A helical minibinder against a CopG domain protein

A lone cysteine sits among small and hydrophobic side chains on a helix of the target, a ribbon-helix-helix CopG domain-containing protein from Hyphomicrobiales. The starting binder, 89 residues in three helices, laid its first two helices against this region. All structures and binding effects here were inferred by computation, not observed.

Target sequence: MTVDDRLEIRITGEEKAALGQRAKAEGIPVSTLMRRGIRAVLQRPGRLEAQDAGAIVALCRRVNSLAARLDTIGANSDEIRALQRDLAQAHADGRSLLER

Starting binder: MDIKEILAILEIILEIVELLLEVMERTPPKEKLKFKKNLKGMKKLVDIIEKKPKNKEEKKKIKNLIKKVKKVINKILKKIEKVEKELKK

The predicted pose of the binder on its target:
Amino acid sequence: MTVDDRLEIRITGEEKAALGQRAKAEGIPVSTLMRRGIRAVLQRPGRLEAQDAGAIVALCRRVNSLAARLDTIGANSDEIRALQRDLAQAHADGRSLLER
Amino acid sequence: MDIKEILAILEIILEIVELLLEVMERTPPKEKLKFKKNLKGMKKLVDIIEKKPKNKEEKKKIKNLIKKVKKVINKILKKIEKVEKELKK
């Protein structure tokens, strides 16, 4: 990976001292420690808004309603396939919410 | 319902509960409490599915997948109960 761009931020004296102490304790340059932190932030998913959390609760309710269908489903292949499709769609909808 | 259909449904449910575990890390504490009833419902769903196989041989085939699903659900429920305790203070 080529490091060929620059970002400048202001930090407190305490933050600078703490970064220096940690870099020294780990035996690595401060820049290496900072790049590790940037990568960790970039990989961390963001917090859900209340609207998105509500959509996930509604998704859970969809999955739970499928329990009633399981109690009434016999050997009917069309009903079983429909249930599988509905579950797969619920999962796809949930994954879509997390990736927005 | 045959064993292949049972396994397929369990795999989708496992994917859903693993998604919900991921969601828990990103969900505000008050909103986490809203999941509790639905997660208990999913556990009942898994119990219903566990009884669908007709014989011991088929029950053995789904045992590991049932165990995995219940483990994830219980992990999420433990996290919610911890939040519930904190909010009652």

The first step, K52A, changed a binder loop lysine that hydrogen-bonded to the backbone of target Leu70. The variant was predicted to bind worse than the start, and no reliable complex emerged. Alanine's side chain cannot make that bond, which may have helped position the binder.

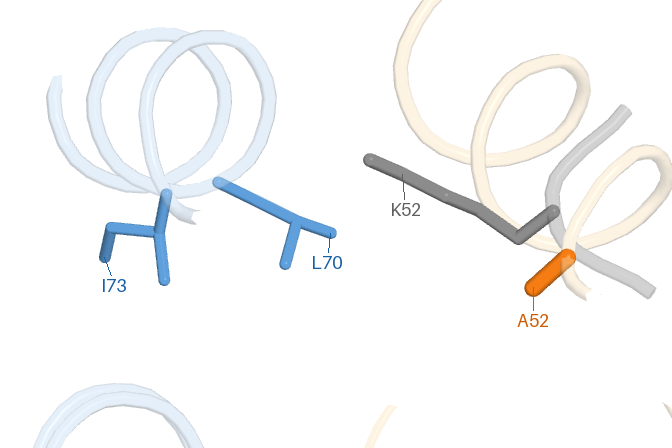
K52A near target Leu70 and Ile73, with the old side chain gray, the new one orange and target residues blue. In every panel, a dashed line is a polar contact in that particular model; a bond that most other predictions lack is treated as absent in the text.

R26Y replaced a first-helix arginine that touched target Pro45, Leu48 and Leu98 and hydrogen-bonded to the backbones of Gly46 and Leu98; its own backbone bonded to Leu48. Predicted binding was worse, with the pose uncertain. Tyrosine probably could not mimic arginine's flexible reach toward backbone carbonyls.

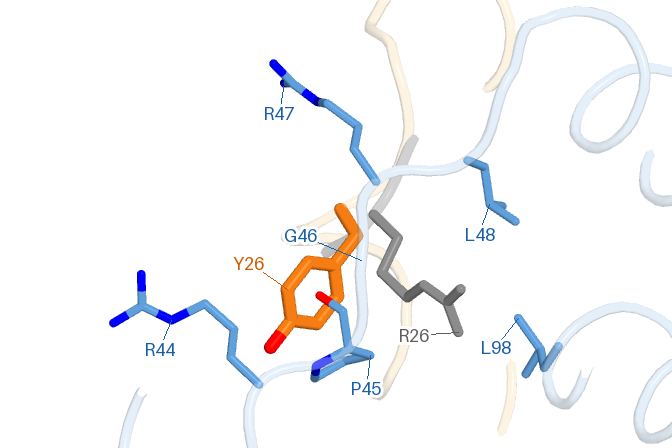
R26Y, laid onto the earlier pose, beside target Pro45, Gly46, Leu48 and Leu98.

M1L changed the binder's first residue, which rested on target Leu70 and Ile80. This variant was predicted to bind worse and could not be placed with confidence. Leucine is hydrophobic too, so its shorter, branched shape may have been the difficulty.

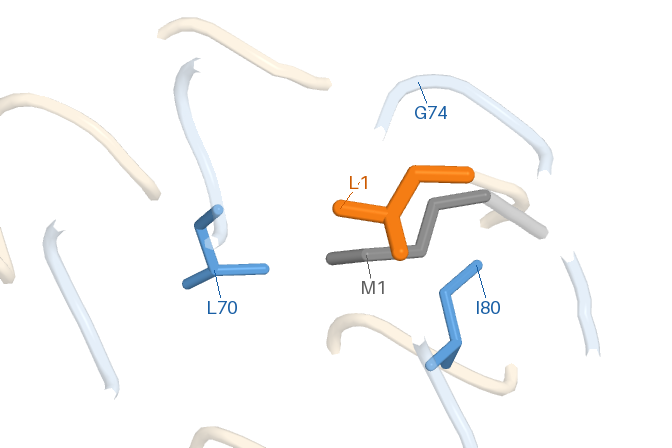
M1L near target Leu70, Gly74 and Ile80.

I9G removed a first-helix side chain that lay against target Gln84. The design was predicted to bind far worse, without a dependable pose. Glycine offers no side chain for packing and tends to destabilize helices, and both effects may have contributed.

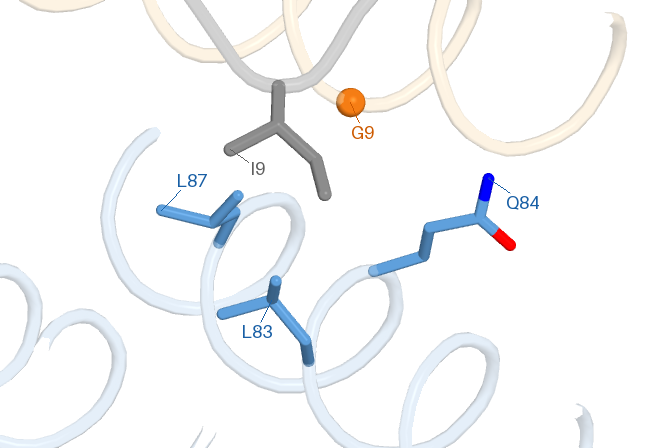
I9G beside target Leu83, Gln84 and Leu87.

F35M changed a second-helix phenylalanine that pressed on target Ile56 and Val57. The variant was predicted to bind far better and became the running best. Met35 kept those partners and reached the cysteine, Cys60. Binder Val23, Pro28 and Glu31 gained contacts with target Leu48, Ala53 and Val57, respectively, while binder Ile12 lost target Gln84 and binder Arg26 lost target Leu98. A flexible chain probably fitted this hydrophobic patch more closely than a rigid ring, letting the helices resettle.

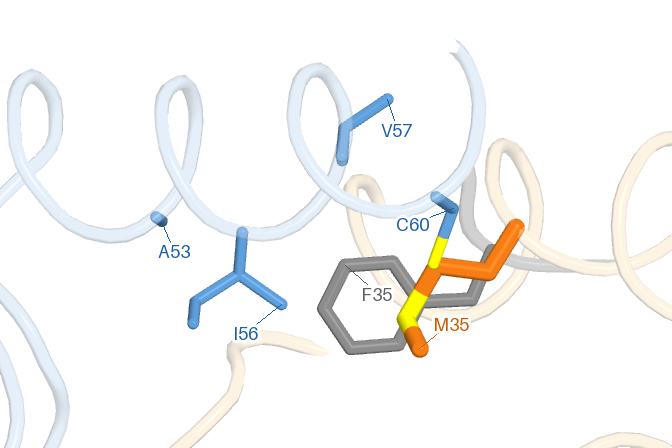
F35M with target Ala53, Ile56, Val57 and Cys60.

I6K put a charge at a first-helix position that had no lasting contact with the target. Predicted binding was better, and the change was carried forward. Lys6 also stayed clear of the target, although binder Ile48 now touched target Asp71. Any benefit was presumably indirect, and the contacts do not establish its cause.

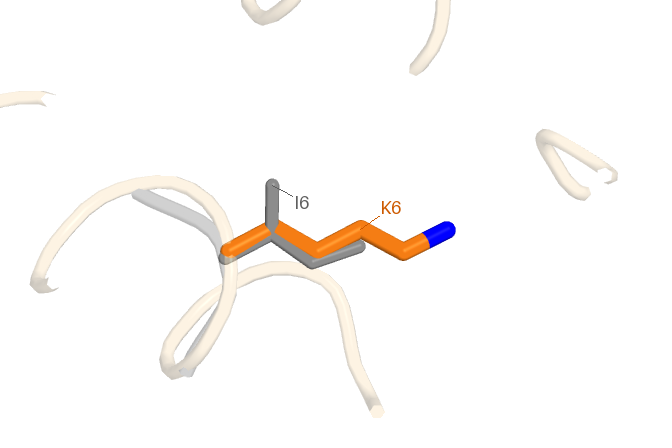
I6K, with no target residue close enough to draw.

I66F enlarged a third-helix residue that also lay away from the target. It was predicted to bind worse than the running best. Phe66 made no steady contact, but binder Ile48 lost target Asp71, and binder Lys52 formed a salt bridge with that aspartate. The ring may have disturbed packing among the binder's own helices.

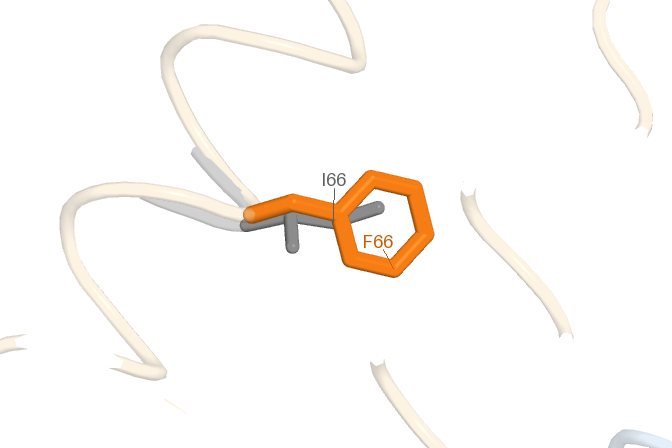
I66F, with no target residue nearby to show.

L45Q changed a second-helix leucine that by then touched target Asn64, Ala67 and Ala68. With glutamine the design was predicted to bind better, making it the running best. Gln45 stayed on the alanines but left Asn64, and binder Met1 lost target Leu70. No new hydrogen bond accounted for the gain. Perhaps glutamine's carbon chain covered the small alanines while its amide remained in water.

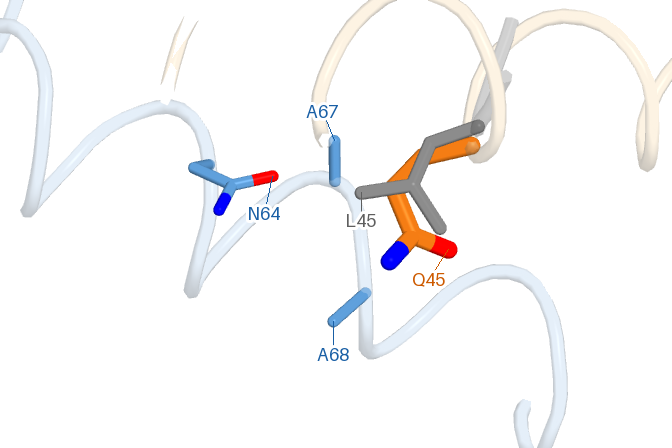
L45Q against target Asn64, Ala67 and Ala68.

V23F enlarged a first-helix valine nestled against target Leu48, Ile56 and Leu98. Predicted binding stayed about the same, so valine remained. Phe23 kept those contacts and added target Leu97, while binder Leu20 met target Leu59. The patch apparently had room for a ring without rewarding it.

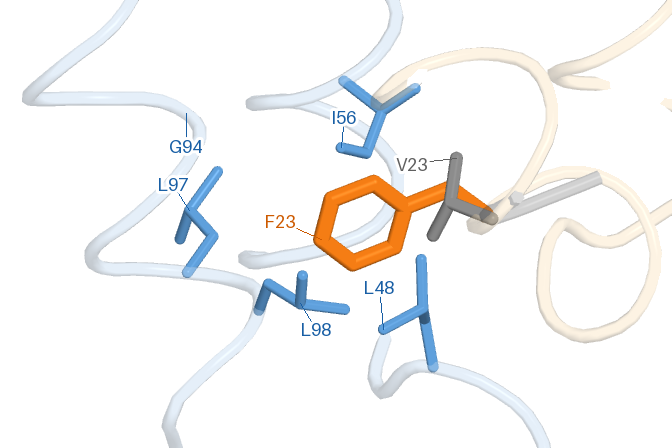
V23F among target Leu48, Ile56, Leu97 and Leu98.

K88M changed a lysine near the end of the third helix, out of steady contact with the target. The variant was predicted to bind much as before and was not kept. Met88 found no partner either, which probably explains the indifference.

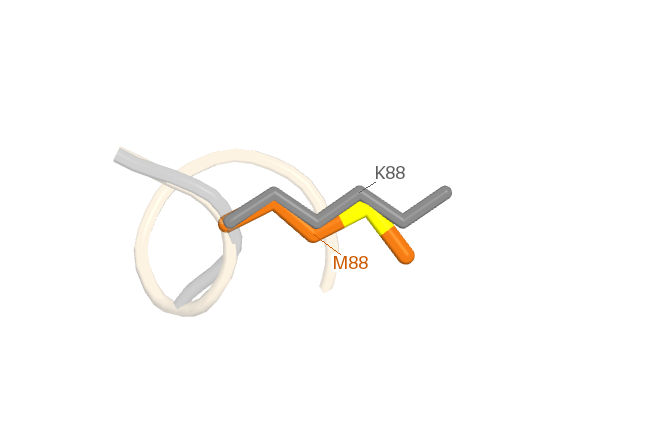
K88M, with no target residue within drawing range.

E25D shortened a first-helix glutamate that only grazed target Arg47. Predicted binding hardly moved, and glutamate stayed. Asp25 had no stable contact, suggesting that the fleeting approach to the arginine contributed little.

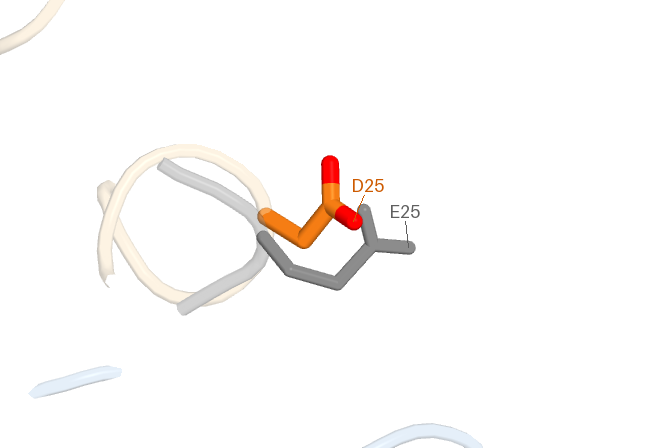
E25D, with no target residue near enough to appear.

M42L changed a second-helix methionine that lay on target Cys60, Val63 and Asn64, its backbone hydrogen-bonded to Asn64. The variant was predicted to bind about as well and was set aside. Leu42 packed only against Val63 but kept the backbone bond, and these may have been the interactions that mattered.

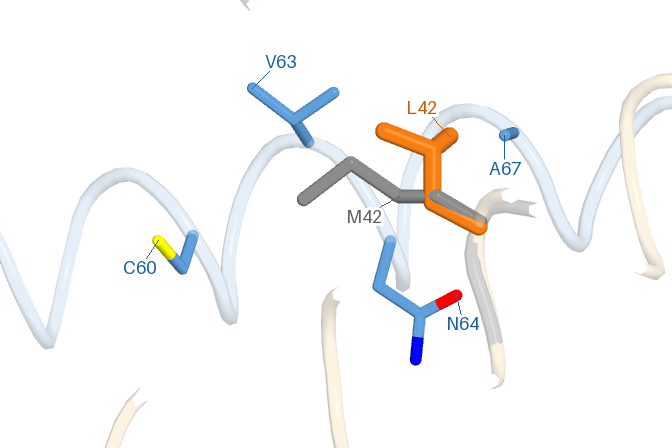
M42L near target Cys60, Val63, Asn64 and Ala67.

N38D charged a second-helix asparagine that touched target Cys60, Arg61 and Asn64 and hydrogen-bonded to the last. Predicted binding was essentially unchanged, so asparagine was retained. Asp38 preserved those interactions and added a salt bridge to Arg61, while binder Met1 regained target Leu70. The cost of stripping water from the charges may have offset their attraction.

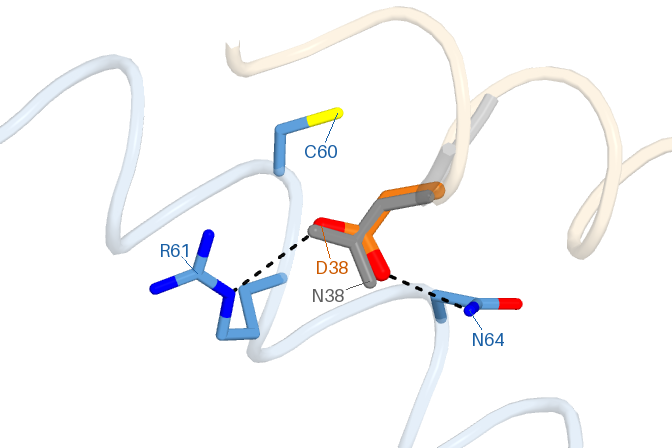
N38D with target Cys60, Arg61 and Asn64.

I49F replaced a second-helix isoleucine that leaned on target Leu70. The design was predicted to bind worse. Phe49 still touched Leu70, but binder Ile9 no longer did, so the ring may have crowded a neighbor off their shared partner.

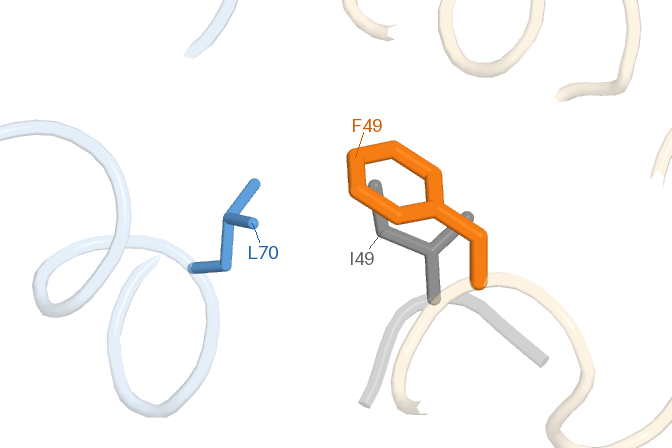
I49F beside target Leu70.

M42I returned to the binder methionine lying on target Cys60, Val63 and Asn64. The variant was predicted to bind about equally, and methionine stayed. Ile42 lost Cys60 but held Val63, Asn64 and the backbone bond. As with leucine, a medium-sized hydrophobic chain seemed sufficient.

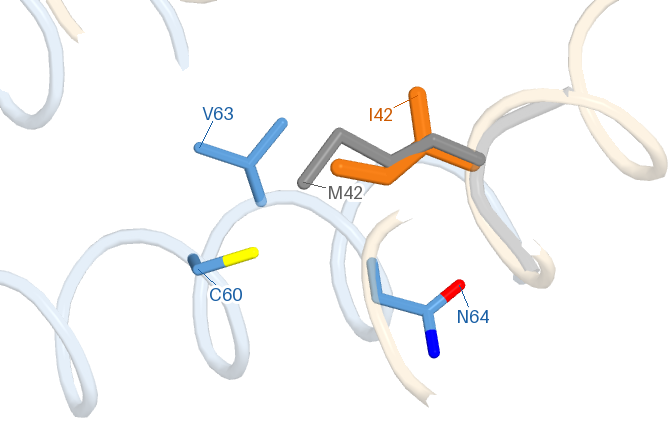
M42I near target Cys60, Val63 and Asn64.

M35Y replaced the binder methionine spanning target Ile56, Val57 and Cys60. Predicted binding was worse. Tyr35 kept Ile56 and Val57 but traded Cys60 for Ala53. Binder Glu15, Val23 and Pro28 lost target His91, Leu48 and Ala53, respectively, while binder Met1 gained target Leu70, Ile73 and a backbone bond to Gly74. Like phenylalanine, tyrosine missed the cysteine, suggesting that a ring here seated the binder less favorably.

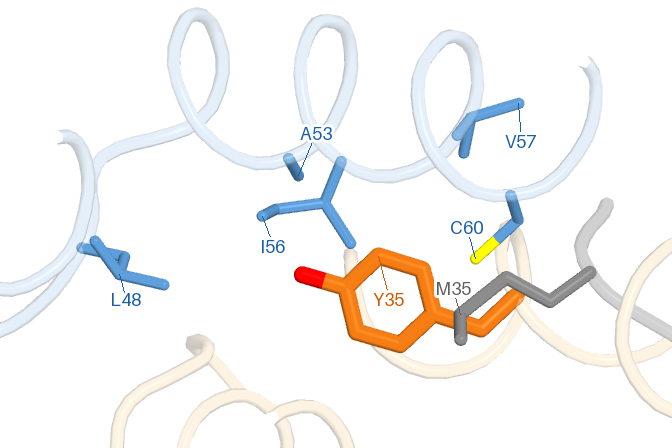
M35Y with target Leu48, Ala53, Ile56, Val57 and Cys60.

The overall best design carried F35M, I6K and L45Q. It was predicted to bind far better than the start, with a confidently modelled interface.

Final binder: MDIKEKLAILEIILEIVELLLEVMERTPPKEKLKMKKNLKGMKKQVDIIEKKPKNKEEKKKIKNLIKKVKKVINKILKKIEKVEKELKK

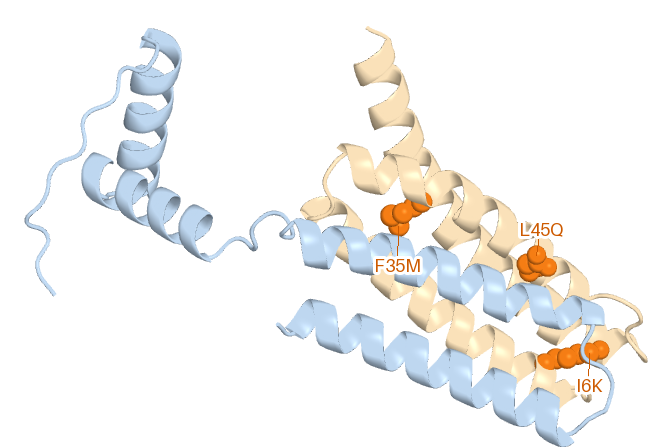
The final complex, target pale blue and binder pale orange, with side chains that differ from the start as orange spheres.

The predictions favored a largely hydrophobic interface in which shape counted for more than bulk. Binder position 35 did best with flexible methionine across target Ile56, Val57 and Cys60. Position 42 accepted methionine, leucine or isoleucine on target Val63, and position 23 accepted valine or phenylalanine by target Leu48, Ile56 and Leu98. Binder Ile9 and Ile49 shared target Leu70, while binder Ile12, Ile16 and Leu19, never varied, continued the surface over target Leu87, His91 and Leu98.

The predictions also favored glutamine at binder position 45 over the target's alanines, lysine at position 6 away from the interface, and keeping Met1, Lys52 and the backbone-binding Arg26. They argued against glycine at position 9 and against aromatic rings at 26, 35, 49 and 66. Neither an added salt bridge at 38 nor extra hydrophobic contact at 23 improved predicted binding.